Scientist: The target is a DUF960 domain-containing protein from Bacillales: MFEPNKLFYMTRAIAEELPVEHQQFIVQYILKHHQQLTDYLQIFEFYIEDDQQWFIQRQEEPERETTIFVELTTARPIERKVWIMDQVDHVMMLFPEDY

The starting binder is an antibody Fv: VH: QVQLQQSGPRLVRPSQTLSLTCAISGDSVTSDLVSWNWIRQSPSRGLEWLGYTAYLDRWYNDYAVSVKSRITVNPDTSRNQFTLQLNSVTPEDTALYYCARLDLLSSFGYWGQGTLVTVSS VL: QSALTQPASVSGSPGQSITISCTGTSSDVGGYYYVSWYQQHPDKAPKVLLYYNNKRPSGVSSRFSGSKSGNTASLTISGLQAEDQADYHCSSNIWFTNTVFGGGTKLTVL

Predicted structure:
């Protein structure tokens, strides 16, 4: 699942609304951890604590979550939920409302 | 400074295998978050991405659908290089071949000098 | 197999601004939001001008700018100079797959 050689797509909403730096942290996380990702749906919950950027990465089957500090260099911190879905022949980045 | 130096034959006969080599200096073929690519250029097709090799937790490869049945891109860590093999060539494979490094979070920032390969009898 | 569509040629006079378009051929290609632009002079390898739609690498003139709206990316060259006469290529990629190039645009400076 989430093999690095799969085709990757994003919705127009992601491209227009999610800062590129935040997209890059998701992509890096997936590439580095793909062997541990066992659910077709990976959830990234960006949140702000003490004016710093964090995300919770989680999946439902089996239920797991990891909290990651995001060291931003150019973008401002945000609060937003992002989905990454393995759709067998490709991987899609989208907001939940894009589904 | 990252530099890519290409080598290989400039004339290949139809049905033979085209083999090119790209030697890397100033970087490692196993570098993180990069891929090592072959791209060719012809007047009729412009730039055409062919395939890559990349090291993450293991070696990964992917190839353009148009050549997928005939192409292999291999790393050589001992010589710090990577190769293109394109089997069963036809005159349609005549092109200027480039190797290039893709930084997976930016662009094709480093290109080899190019090798014009002619496929003819 | 999606391809990016560019005009085959464009021309302009020194000092003018010109724009080269790069359009996805389908809605799937419209999801390729990391557009890069390359300049290629005769007998030279391509050189990156822009990546992430509009970011310039160090050493690239601010006369080169980029934008993207919907499924179309644009390269704008302001203050056109004779040395801008070259071929220009767009590409789209985000993951280390999905690489697609446009057909290329020949820019002539009159």

How does it sit?

Colleague: The structures and binding effects here all come from computation, not measurement. Binder residues carry HC or LC for heavy or light chain, numbered sequentially along each; unprefixed residues are the target's. CDR-L3 lies against the P4 loop, strand residue F8 and helix residues V27, I30 and L31. The HC loops reach P4 and the helix from Q24 to Q35.

Scientist: HC Y52 in CDR-H2 grazes P4 and N5, while HC L105 in CDR-H3 rests against Q24 and Q28. Is HC Y52F+L105V likely to gain or lose affinity?

Colleague: Likely neither. Phenylalanine meets N5, while the shorter valine only brushes V27, so gains and losses may cancel. The start remains the template, our best design so far.

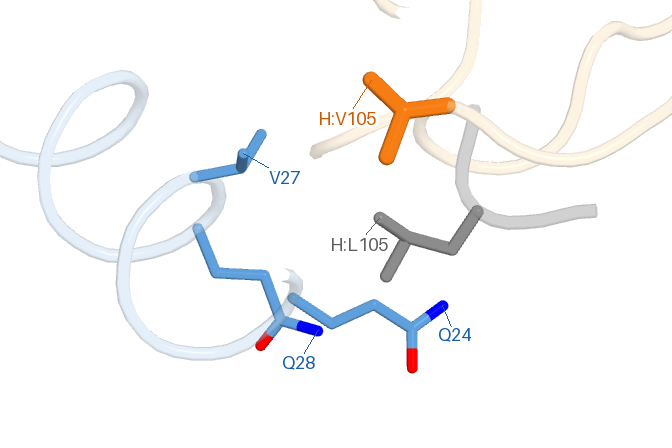
HC L105V beside Q24, V27 and Q28, with the old side chain gray, the new orange and target residues blue. Each close-up shows one of several predicted models, with close polar atoms joined by dashes; the text goes by what most predictions agree on, which may be fewer bonds.

Scientist: HC D57 in CDR-H2 hydrogen-bonds to H34 and Q35, and HC L104 in CDR-H3 skims L31. Does HC D57G+L104I hold on more tightly?

Colleague: Yes, by prediction, and it becomes the template. Those hydrogen bonds go, as does HC D32's salt bridge to K32, but isoleucine meets L31 and HC Y60 settles against E3 and H34. Better packing may outweigh the polar losses.

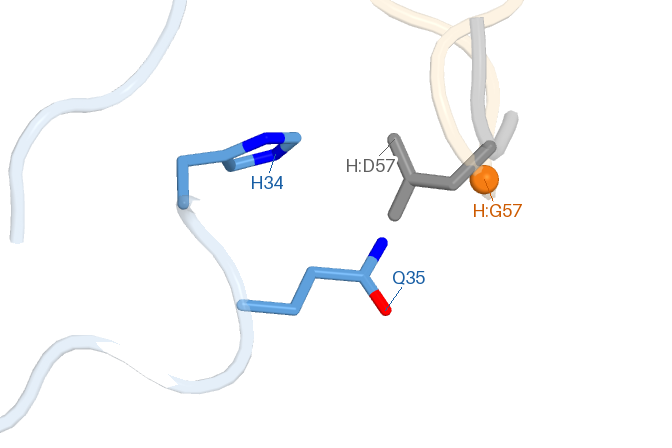
HC D57G beside H34 and Q35.

Scientist: LC I94 in CDR-L3 contacts F8 and M10. True or false: LC I94P would boost affinity.

Colleague: True, predicted affinity rises, and the template takes the swap. Proline hardly reaches F8, but LC Y34 and LC W95 pick up M10. Its ring may hold the loop in a useful shape.

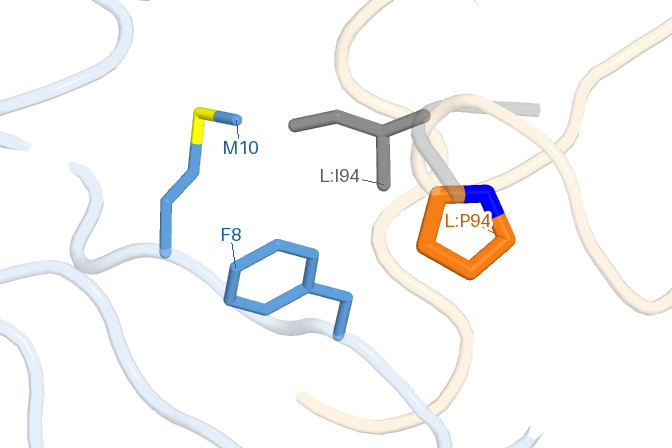
LC I94P beside F8 and M10.

Scientist: Next door, LC W95 touches F8, M10, V27 and M93. Is LC W95I likely to strengthen binding?

Colleague: No, it probably weakens it. Isoleucine keeps only V27, apparently too small to span this hydrophobic patch.

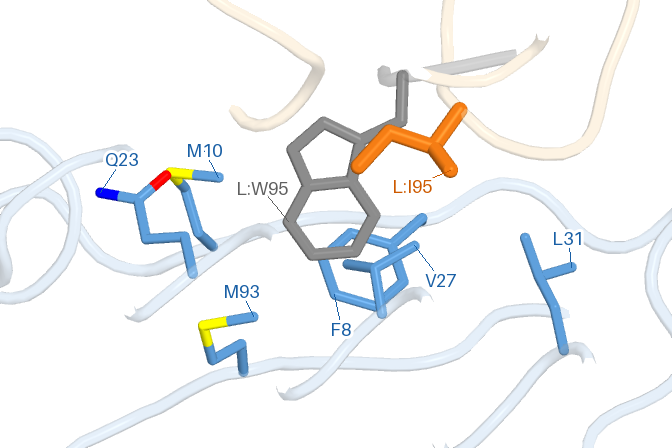
LC W95I beside F8, M10, V27 and M93.

Scientist: HC G57 grazes Q35. HC L105 contacts V27 and Q28, and its backbone hydrogen-bonds to Q24. Is HC G57A+L105H likely to gain or lose affinity?

Colleague: Likely to lose a great deal. No reliable bound arrangement emerges, so contacts cannot explain the loss or separate the swaps.

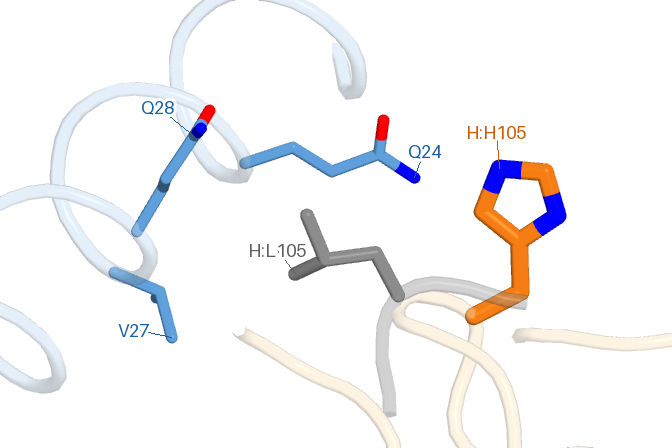
HC L105H beside Q24, V27 and Q28.

Scientist: What about restoring aspartate at that glycine near Q35? Does HC G57D grip more tightly?

Colleague: No, its predicted grip loosens sharply. The hydrogen bonds to H34 and Q35 return, but HC Y60 loses its packing against H34, HC L105 its bond to Q24, and LC W95 its contact with M10. Aspartate's bonds seem to come at the expense of the wider fit.

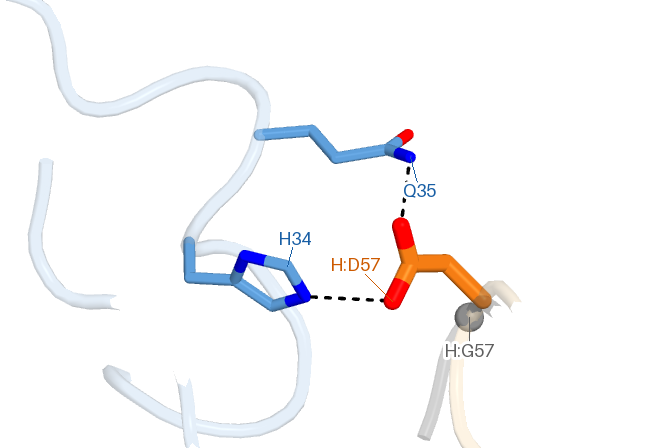
HC G57D beside H34 and Q35.

Scientist: HC L56 in CDR-H2 leans on P4, its backbone bonding to H34. LC F96 in CDR-L3 touches P4 and L31. True or false: HC L56S + LC F96Y would boost affinity.

Colleague: False; predicted affinity falls. Serine adds a hydrogen bond to H34 while HC Y60 loses one, and tyrosine keeps L31. Both swapped residues let go of P4, a plausible cause.

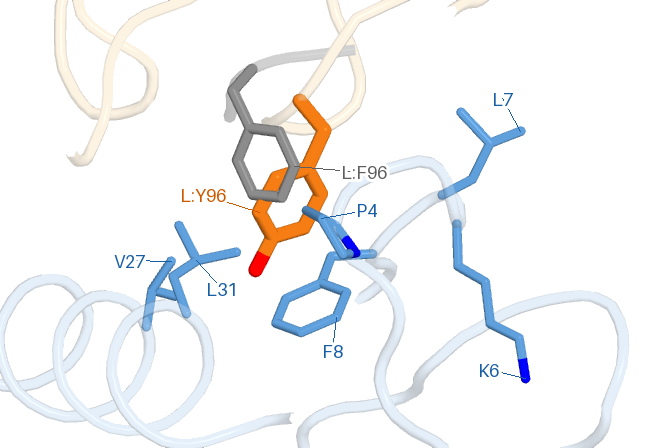
LC F96Y beside P4, F8, V27 and L31.

Scientist: Take HC L56 again, on P4, with LC Y33 in CDR-L1, which covers R12 and A15. Is HC L56F + LC Y33G likely to strengthen binding?

Colleague: No, it probably weakens it. Phenylalanine adds L31 but drops the backbone bond to H34, and glycine makes no lasting contact. Either loss could matter.

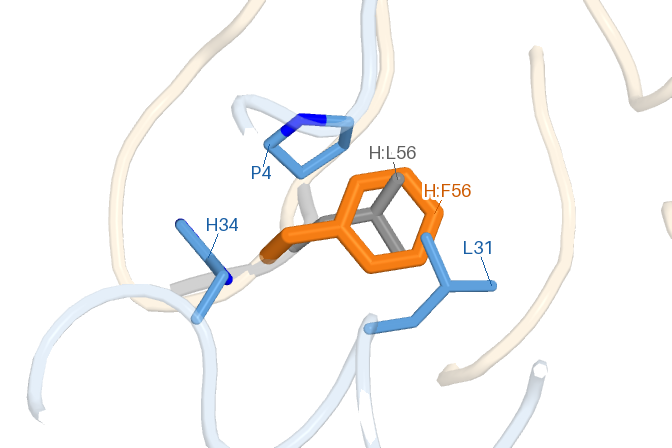
HC L56F beside P4, L31 and H34.

Scientist: HC R58 in CDR-H2 just reaches E3 and Q35, and HC I104 now only skims L31. Is HC R58D+I104L likely to gain or lose affinity?

Colleague: Likely to gain, and both swaps enter the template. Aspartate only brushes Q35, while leucine settles on L31, HC L33 on K32 and LC T97 on L7, though HC Y60 loses its hydrogen bond to H34. Snugger packing may explain it, but neither swap can be credited alone.

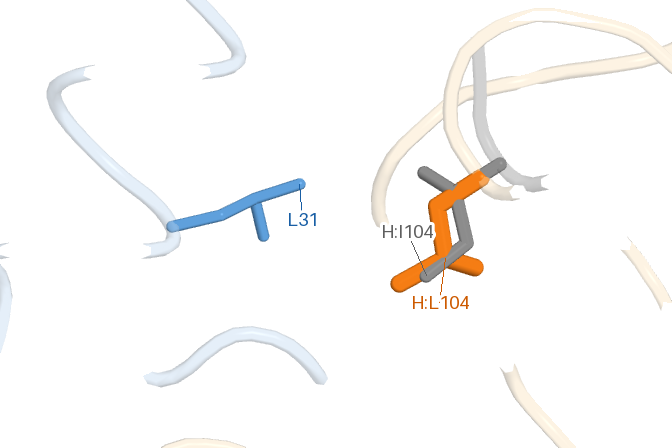
HC I104L beside L31.

Scientist: Here HC L56 still holds P4 and H34, and LC W95 lies against F8 and V27. Does HC L56G + LC W95I hold on more tightly?

Colleague: No, its predicted grip is far looser. The model finds no dependable placement, so blaming the lost hydrophobic bulk is only an inference.

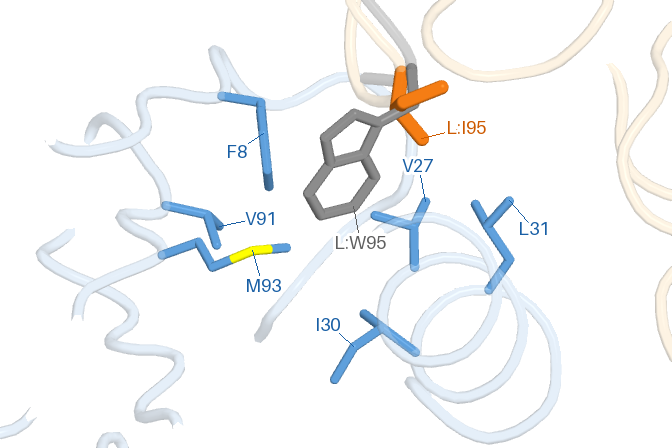
LC W95I beside F8, V27, I30 and L31.

Scientist: HC L105 still touches V27 and Q28 and bonds to Q24. True or false: HC L105I would boost affinity.

Colleague: False; computed affinity drops steeply. Isoleucine keeps Q24 and Q28 but loses V27, while LC Y34 leaves V20 and LC F96 leaves F8. Branching nearer the backbone may shift how the binder sits, although valine was tolerated in the earlier paired swap.

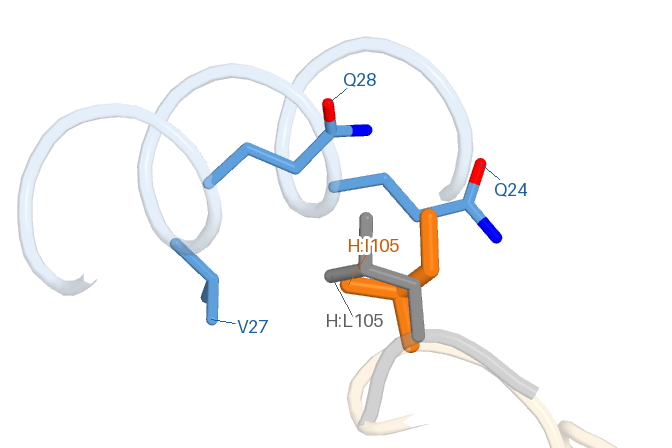
HC L105I beside Q24, V27 and Q28.

Scientist: LC V29 in CDR-L1 grazes M10, and LC F96 nestles among P4, F8, I30 and L31. Is LC V29I+F96W likely to strengthen binding?

Colleague: No, it is probably neutral, so the template stays. Isoleucine makes no stable contact. Tryptophan keeps phenylalanine's partners, adds V27 and hydrogen-bonds to the backbones of P4 and K6. The contacts don't explain why this brings no gain.

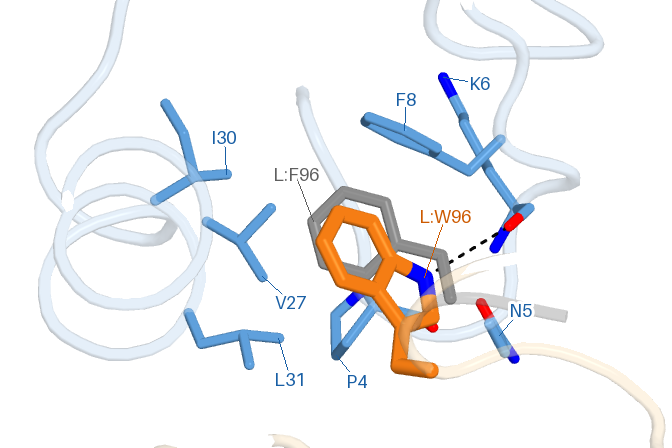
LC F96W beside P4, K6, F8, V27, I30 and L31.

Scientist: HC L33 in CDR-H1 covers Q28, L31 and K32, and HC L104 also meets L31. Is HC L33V+L104E likely to gain or lose affinity?

Colleague: Likely to lose heavily. Valine scarcely reaches L31, and glutamate only skims Q24 and Q28. Shortening one side chain and charging the other probably strips L31 of nonpolar cover.

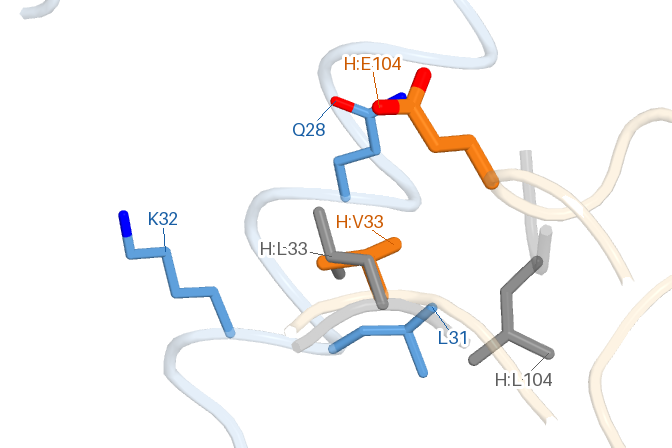
HC L33V+L104E beside Q28, L31 and K32.

Scientist: Back to HC L56, against P4 and bonded to H34. Does HC L56F alone grip more tightly?

Colleague: No, its modelled grip loosens. Phenylalanine keeps both contacts and adds L31, but HC L33 loses K32. The larger ring may displace its neighbors.

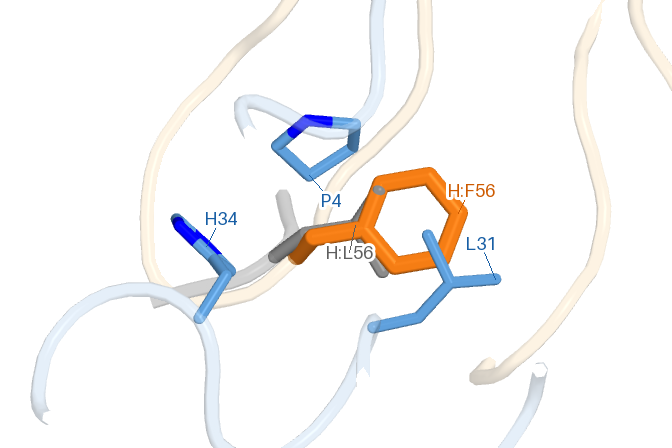
HC L56F beside P4, L31 and H34.

Scientist: Pair that with a swap at HC L105, which sits on V27 and Q28 and bonds to Q24. True or false: HC L56F+L105N would boost affinity.

Colleague: False; predicted affinity stays level, and the template stands. Phenylalanine again meets P4, L31 and H34, asparagine only grazes Q24, and LC S27 and LC V29 reach Y9. Asparagine seems to offset the ring's cost, perhaps by letting the binder shift.

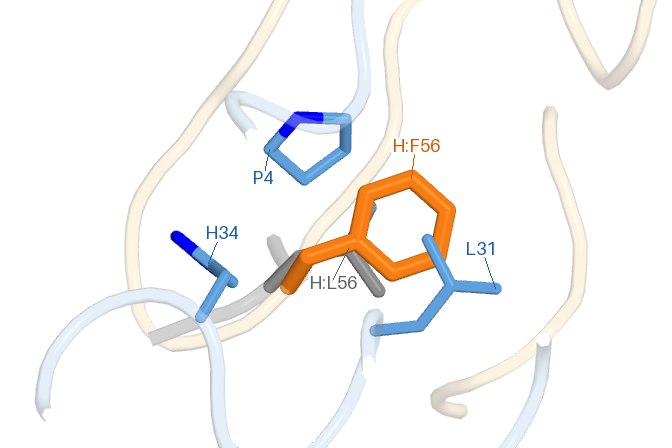
HC L56F with P4, L31 and H34 nearby.

Scientist: LC Y32 in CDR-L1 lightly touches R12. With the same swap beside P4, is HC L56F + LC Y32G likely to strengthen binding?

Colleague: No, it probably weakens it greatly. Phenylalanine touches P4 and L31 without the H34 bond, and glycine just brushes M10 and A15. LC F96 also loses F8, so the tyrosine may help support the neighboring loop.

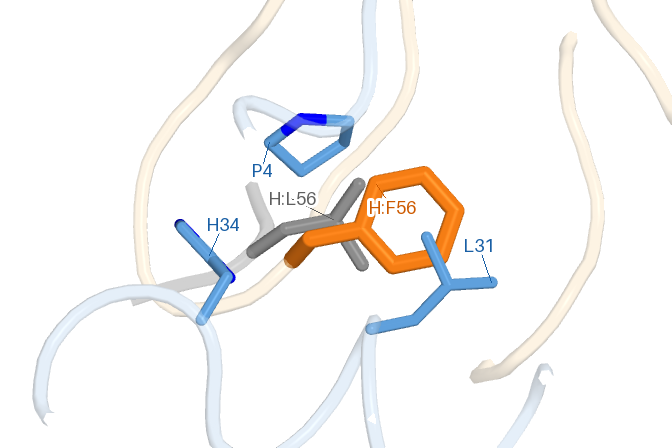
HC L56F near P4, L31 and H34.

Scientist: Which variant ranks highest overall?

Colleague: The template carrying HC D57G+R58D and LC I94P, with HC 104 back at leucine. It is predicted to bind far better than the start: VH: QVQLQQSGPRLVRPSQTLSLTCAISGDSVTSDLVSWNWIRQSPSRGLEWLGYTAYLGDWYNDYAVSVKSRITVNPDTSRNQFTLQLNSVTPEDTALYYCARLDLLSSFGYWGQGTLVTVSS VL: QSALTQPASVSGSPGQSITISCTGTSSDVGGYYYVSWYQQHPDKAPKVLLYYNNKRPSGVSSRFSGSKSGNTASLTISGLQAEDQADYHCSSNPWFTNTVFGGGTKLTVL

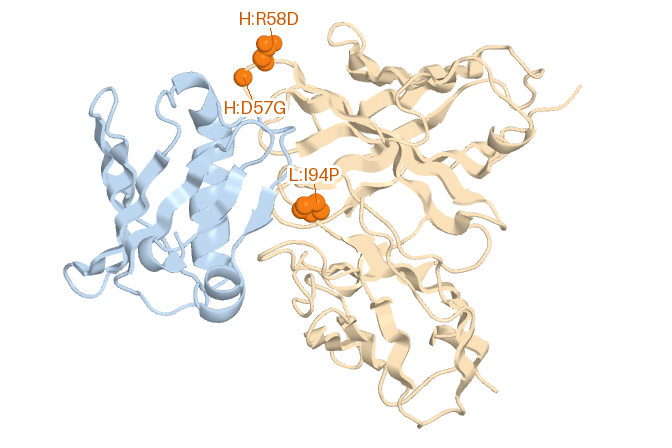
The final complex, with the target pale blue, the binder pale orange and side chains that differ from the start as orange spheres.

Scientist: So what does this target want from a binder?

Colleague: The predictions favor nonpolar cover over P4, F8, V27 and L31. That means tryptophan at LC 95, phenylalanine or perhaps tryptophan at LC 96, and leucines at HC 33, 56, 104 and 105, though the last tolerates valine or asparagine in particular pairings. Tyrosines flank this core, with HC Y60 on E3, P4 and H34, and LC Y34 and LC Y52 around V20. Glycine at HC 57 and proline at LC 94 are favored despite little contact, probably for loop shape.

The predictions argue against aspartate at HC 57, isoleucine at HC 105 or LC 95, and phenylalanine alone at HC 56. Charge at HC 104 is suspect too, though seen only in a paired swap. Extra hydrogen bonds seem worth little here if they disturb the surrounding packing.